Engineer: A tryptophan on a helix sits amid the site on our target, a phosphotransferase from Couchioplanes caeruleus.

The target sequence, possibly a single domain, is: MVALSSESVAAWSGIELVERLAGGARNEVVLARRGGRRVVVRRSARSLAALEWELDLLNHLASHGIGVPRLVATDDGRRHVDGVQVHEFVDGRRPRDRPDRQR

The starting nanobody is: QVQLQESGGGLVQAGGSLRLSCAASGNIPSTSGMGWYRQAPGKEREFVAGIGWDGKTRYADSVKGRFTISRDNAKNTVYLQMNSLKPEDTAVYYCAVYEPSPGGYGLLRTYWGQGTQVTVSS

Structure prediction before any mutation:
């Protein structure tokens, strides 16, 4: 039940949190920037085994050319810290309650 | 569009074995992950095991060494071989199929089966 903050992402250099996104009660999702690029910070209350399985699957999909968000490792090469992960921003995000822009 | 059909549950004595099956049909990418979760009465649904289409697996600590997940890609079917069953394994077991969620921020969409009851008596 700890809200994502700058301390939560201290293991990734250069993260600037921008805005919270919809993630539900068990996922906290925040849009952020790193070096002028957008990234997504996510924290899940899932067990370690479930988180590791999700990351294994996402990595596997990305390595076979499936368009999923790539994981951004910590500065020292970890995939997650205290349930927090960072992913590249993926085109096609749809804000709730906003009309689609044409295209 | 994804339909999941579980089978193989039942009543078994502690120390016994069961094999669960789950056939997936519908519009399923060949790259989908598959897995098993379980839910005991009054508890949250918990991860048991997962398997990628290339056979890579992961297990919850509570089942490692006793349960084996496998899949038959030609049949889009995932299996859970459960050995050395304990009363604590009593739960409804749910099949899961995972696919990328569009705009999902590192999230996966999960499709669930209806569940199959496993009861382990002491």
């Amino acid at each position: 039940m700890v809200a994502l903050s700058s301390e939560s992402v201290a293991a990734w250099s250069g993260i600037e949190l921008v805005e919270r996104l919809a993630g539900g009660a068990r996922n906290e999702v925040v849009l952020a920037r790193r070096g002028g690029r957008r990234v997504v910070v996510r924290r899940s209350a899932r067990s370690l085994a479930a988180l590791e399985w999700e990351l294994d699957l996402l990595n596997h999909l990305a390595s076979h050319g499936i368009g999923v968000p790539r994981l951004v490792a910590t500065d020292d090469g970890r995939r997650h810290v205290d349930g927090v992960q960072v992913h590249e921003f993926v085109d096609g995000r749809r804000p709730r309650d906003r009309p689609d822009r044409q295209r | 569009q994804v339909q999941l059909q579980e089978s193989g549950g039942g009543l078994v004595q502690a120390g016994g074995s069961l094999r669960l099956s789950c056939a997936a049909s519908g519009n399923i990418p060949s790259t989908s992950g598959m897995g098993w979760y379980r839910q005991a009465p009054g508890k949250e649904r918990e991860f048991v095991a997962g398997i990628g289409w290339d056979g890579k697996t992961r297990y919850a600590d509570s089942v490692k060494g006793r349960f084996t997940i496998s899949r038959d890609n030609a049949k889009n079917t995932v299996y859970l071989q459960m050995n050395s069953l304990k009363p604590e394994d009593t739960a409804v077991y749910y099949c899961a199929v995972y696919e990328p969620s569009p705009g999902g921020y590192g999230l996966l969409r999960t499709y669930w089966g209806q569940g199959t009851q496993v009861t382990v008596s002491s």

Analyst: That is target Trp53, which meets binder Phe47, Arg58 and Tyr98. Numbering runs sequentially along each chain. All structures and shifts in binding here are computed predictions, not measurements.

Engineer: Consider binder changes Ile51→Leu and Gly103→Ala, where the originals graze target Trp53 and Arg93 respectively. Do they raise, lower, or preserve binding?

Analyst: They lower predicted binding. No reliable pose emerges, so the cause is unclear.

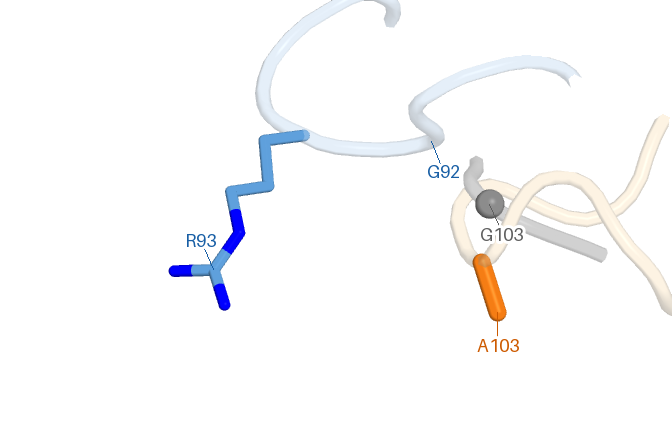
Gly103→Ala, old residue in gray and new in orange, with target Gly92 and Arg93 in blue. Here and below, any dashes link polar atoms that lie close in one sampled model; a bond that most other predictions lack is treated as absent in the text.

Engineer: Binder Gly33 brushes target Trp53 and Leu57, while Arg58 forms salt bridges with target Glu52 and Asp56. Does Gly33→Lys with Arg58→Glu impair binding?

Analyst: Yes, severely, the prediction says, leaving no dependable pose. Glutamate may repel those acids, and lysine may crowd the helix.

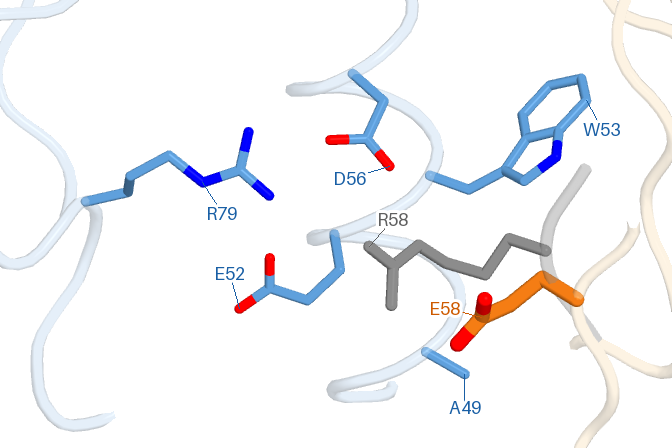
Arg58→Glu with target Glu52, Trp53 and Asp56.

Engineer: Is binding enhanced by Gly33→Glu with Tyr105→Asn? That CDR3 tyrosine rests against target Leu21, Val40 and Arg93.

Analyst: No, predicted binding is greatly diminished, and the placement is uncertain. Crowding at 33 or lost packing at 105 could be responsible.

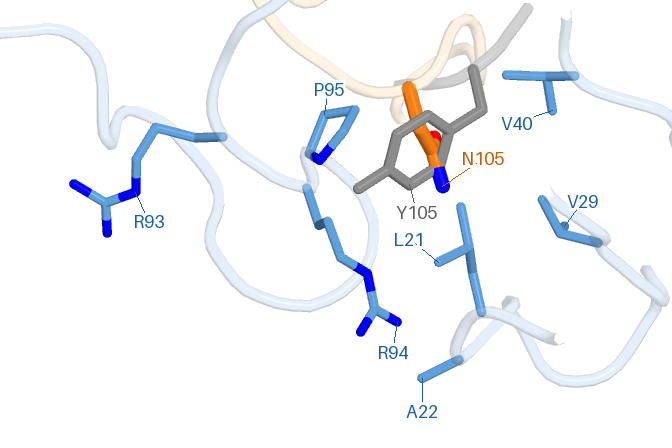
Tyr105→Asn with target Leu21, Val40 and Arg93.

Engineer: Tell me what Gly33→Pro with Arg58→Gln, at those same helix contacts, does to affinity.

Analyst: It lowers expected affinity, with no trustworthy pose. Glutamine cannot keep the salt bridges, though proline could also distort CDR1.

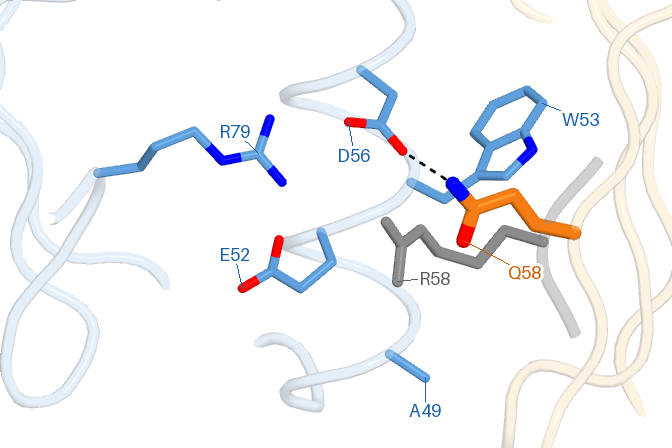
Arg58→Gln with target Glu52, Trp53 and Asp56.

Engineer: Consider Pro102→Arg with Gly106→Lys. The proline has no steady contact, and the glycine's backbone hydrogen-bonds to target Arg42. Does binding rise, fall, or hold?

Analyst: It rises in the prediction, and this variant becomes the parent sequence. Arg102 finds no lasting partner and Lys106 only grazes target Arg42, but binder Tyr105 now makes the backbone bond. Binder Pro100 gains packing against target Ile66, and binder Leu107 against target Leu58, so CDR3 may settle differently.

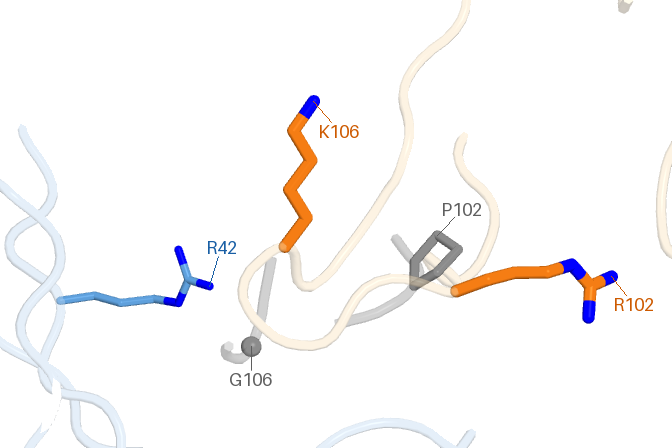
Gly106→Lys and Pro102→Arg with target Arg42, the old binder overlaid on the new pose.

Engineer: Does Thr31→Ser with Ile51→Tyr impair binding? The threonine lightly contacts target Leu57, Leu61 and Ile66, and the isoleucine target Trp53.

Analyst: No, modelled binding is left about intact, and the parent sequence stays. Serine grazes target Leu61 and tyrosine target Trp53, contacts probably too light to matter much.

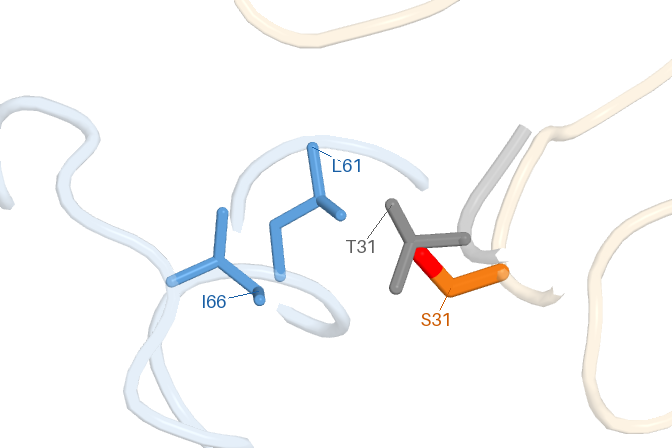
Thr31→Ser with target Leu61 and Ile66.

Engineer: The binder's own Trp53 lies against target His60 and His64, and its Tyr98 against target Trp53 and Leu57. Is binding enhanced by Trp53→Ile with Tyr98→Glu?

Analyst: Yes, predicted binding is enhanced, and both join the parent sequence. Ile53 keeps target His60 and Glu98 keeps target Trp53, while binder Pro100 loses target Ile66. These reduced contacts don't explain the gain.

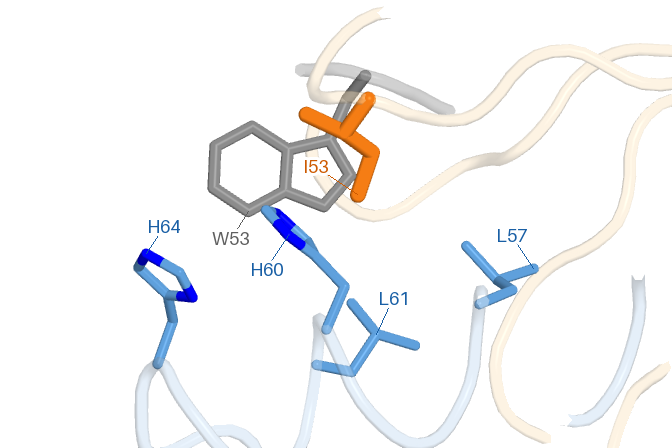
Binder Trp53→Ile with target His60, Leu61 and His64.

Engineer: Tell me what Asp54→Gly with Tyr105→Gly does to affinity. The aspartate meets target His60, and the tyrosine now covers target Leu21, Val29 and Pro95.

Analyst: It lowers computed affinity. Gly54 scarcely reaches target His60, Gly105 offers only a backbone bond to target Arg42, and binder Ser101 loses its backbone bond to target Arg93. Lost side-chain packing is a likely cause.

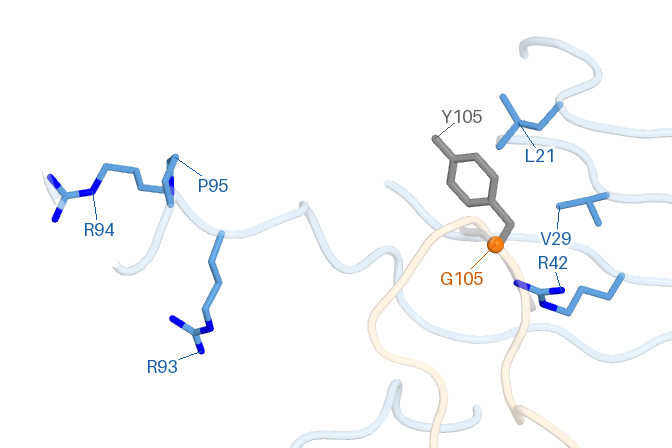
Tyr105→Gly with target Leu21, Val29, Arg42 and Pro95.

Engineer: Consider Leu107→Phe alone. The leucine nestles among target Arg42, Leu58, Pro69 and His87. Is binding raised, lowered, or preserved?

Analyst: Lowered, by prediction. Phenylalanine keeps those partners except Pro69, and the binder's Ser101 bond goes. The ring probably fits this pocket less well.

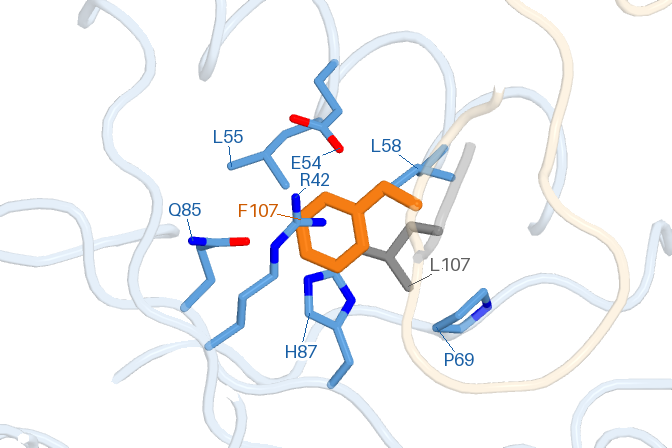
Leu107→Phe with target Arg42, Leu58, Pro69 and His87.

Engineer: Does Leu107→His in that pocket, with Gly104→Asp, impair binding? The glycine skims target Arg93 and Arg94.

Analyst: Yes, modelled binding is impaired. Asp104 has no stable contact, His107 loses target Arg42, and the Ser101 bond goes again. Histidine may be too polar here, though either change could contribute.

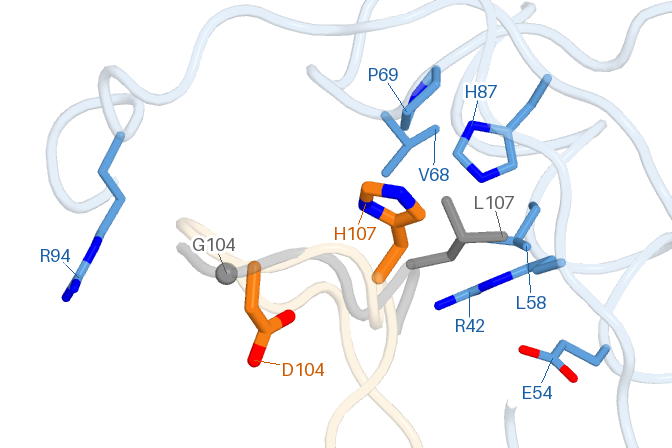
Leu107→His and Gly104→Asp with target Arg42, Leu58, His87 and Arg94.

Engineer: Is binding enhanced by Pro29→Phe? This CDR1 proline makes no consistent target contact.

Analyst: No, it is predicted to drop sharply, with no credible pose. Contacts don't explain that, but proline may hold the loop's shape.

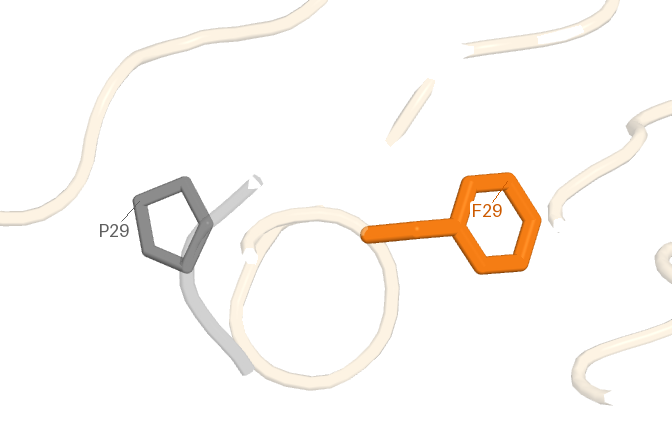
Pro29→Phe overlaid on the earlier pose, with no target residue near enough to draw.

Engineer: Tell me what Tyr105→Thr with Leu108→Ile does to affinity. The tyrosine covers target Leu21, Val29 and Pro95, and the leucine target Glu54, Leu57 and Leu58.

Analyst: It lowers predicted affinity. Ile108 keeps its partners, while Thr105 loses target Pro95 and makes a backbone bond to target Arg42. Binder Glu98 gains a hydrogen bond to target Trp53, but binder Pro100 leaves target Val68 and the Ser101 bond breaks. The beta-branched side chains may shift CDR3.

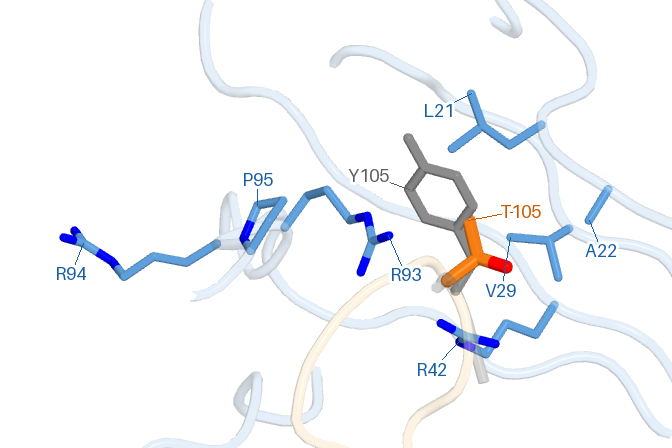
Tyr105→Thr with target Leu21, Val29, Arg42 and Pro95.

Engineer: Consider Gly33→Lys with Gly104→His, replacing light contacts around target Trp53 and Arg93 respectively. Does binding rise, fall, or hold?

Analyst: It falls steeply in the prediction, without a reliable pose. Every variant replacing binder Gly33 fares worse, suggesting little room there, although none changes it alone.

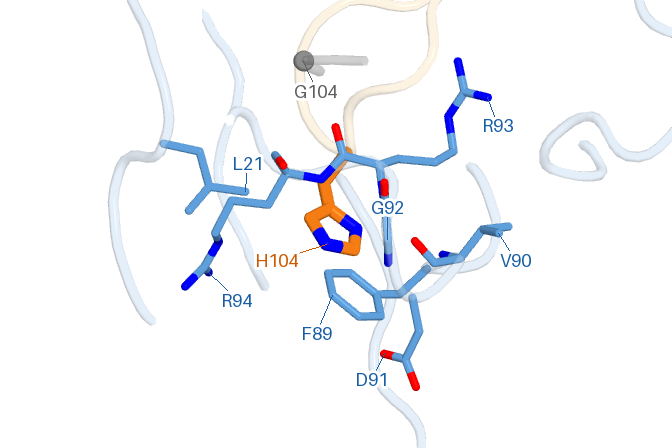
Gly104→His overlaid on the earlier pose, with target Arg93 and Arg94.

Engineer: Does Glu98→Arg impair binding? The glutamate leans on target Trp53.

Analyst: No, it improves predicted binding and enters the parent sequence. Arginine lies along target Trp53 and Leu57 and forms a salt bridge with target Glu54. That apparently outweighs the nearby positive charge of target Arg46 and the loss of the Ser101 bond.

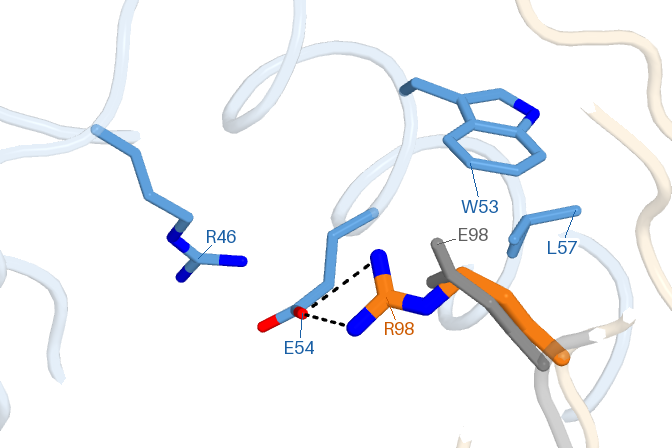
Glu98→Arg with target Arg46, Trp53, Glu54 and Leu57.

Engineer: Is binding enhanced by Lys56→Met with Leu107→Asp? The lysine pairs with target Asp56, and the leucine still fills its pocket.

Analyst: No, computed binding is diminished. Met56 only brushes target Asp56, and Asp107 trades the pocket for a salt bridge to target Arg96. Other contacts shift both ways, but the lost lysine bridge and leucine packing plausibly dominate.

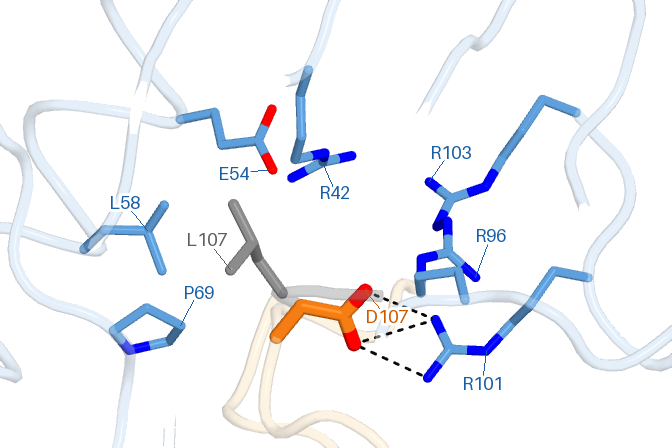
Leu107→Asp with target Arg42, Leu58, Pro69 and Arg96.

Engineer: Tell me what reverting Lys106→Gly does to affinity. The lysine just reaches target Arg42.

Analyst: It leaves expected affinity about unchanged, so the parent sequence keeps lysine. Glycine also grazes target Arg42, while binder Tyr105 loses target Ala22. The lysine side chain seems dispensable in this background.

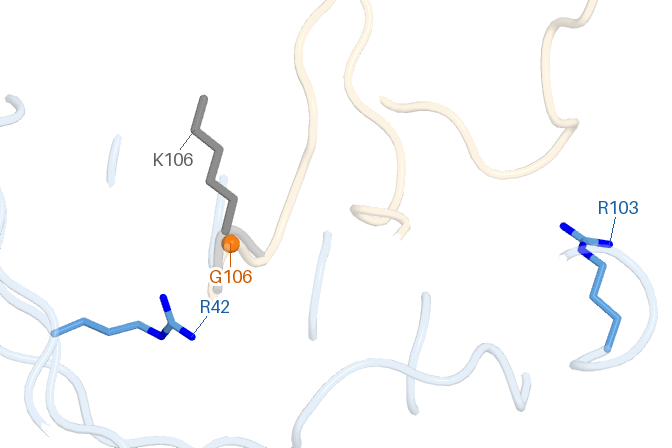
Lys106→Gly with target Arg42 and Arg103.

Engineer: Consider Gly50→Leu, where glycine skims target Trp53, with Leu107→Arg in the pocket. Is binding raised, lowered, or preserved?

Analyst: Greatly lowered in the prediction, with no convincing pose. Leucine may crowd target Trp53, and arginine may be repelled by target Arg42.

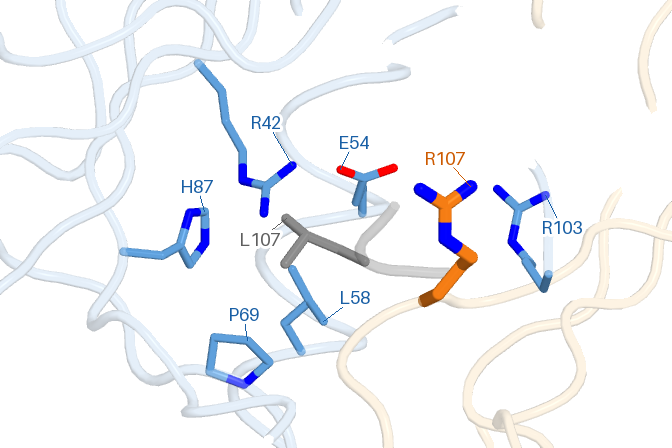
Leu107→Arg overlaid on the earlier pose, with target Arg42, Leu58, Pro69 and His87.

Engineer: Which design comes out best?

Analyst: The one carrying Trp53→Ile, Tyr98→Arg, Pro102→Arg and Gly106→Lys. Its predicted binding is far better than the starting nanobody's, with moderate confidence in the interface.

Its sequence is: QVQLQESGGGLVQAGGSLRLSCAASGNIPSTSGMGWYRQAPGKEREFVAGIGIDGKTRYADSVKGRFTISRDNAKNTVYLQMNSLKPEDTAVYYCAVREPSRGGYKLLRTYWGQGTQVTVSS

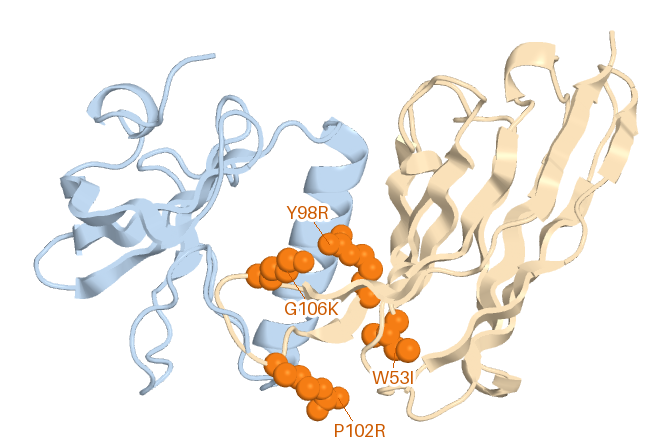
The final complex, target pale blue and binder pale orange, with side chains that differ from the start as orange spheres.

Engineer: What does this target want from a binder?

Analyst: The predictions favor positive side chains along its acidic helix: binder Arg58 for target Glu52 and Asp56, Lys56 for target Asp56, and Arg98 for target Glu54. Binder Tyr37 and Phe47 add aromatic packing around target Trp53.

They also favor hydrophobic contacts from CDR3: Pro100 against target Leu61 and Val68, Tyr105 over target Leu21 and Val29, Leu108 beside target Leu57, and Leu107 in the pocket by target Leu58 and Pro69.

Single changes argue against phenylalanine at binder positions 29 and 107. Paired changes argue, less directly, against polar or charged residues at 107, smaller ones at 105, losing Arg58, and adding bulk at Gly33 or Gly50, beside the target's tryptophan.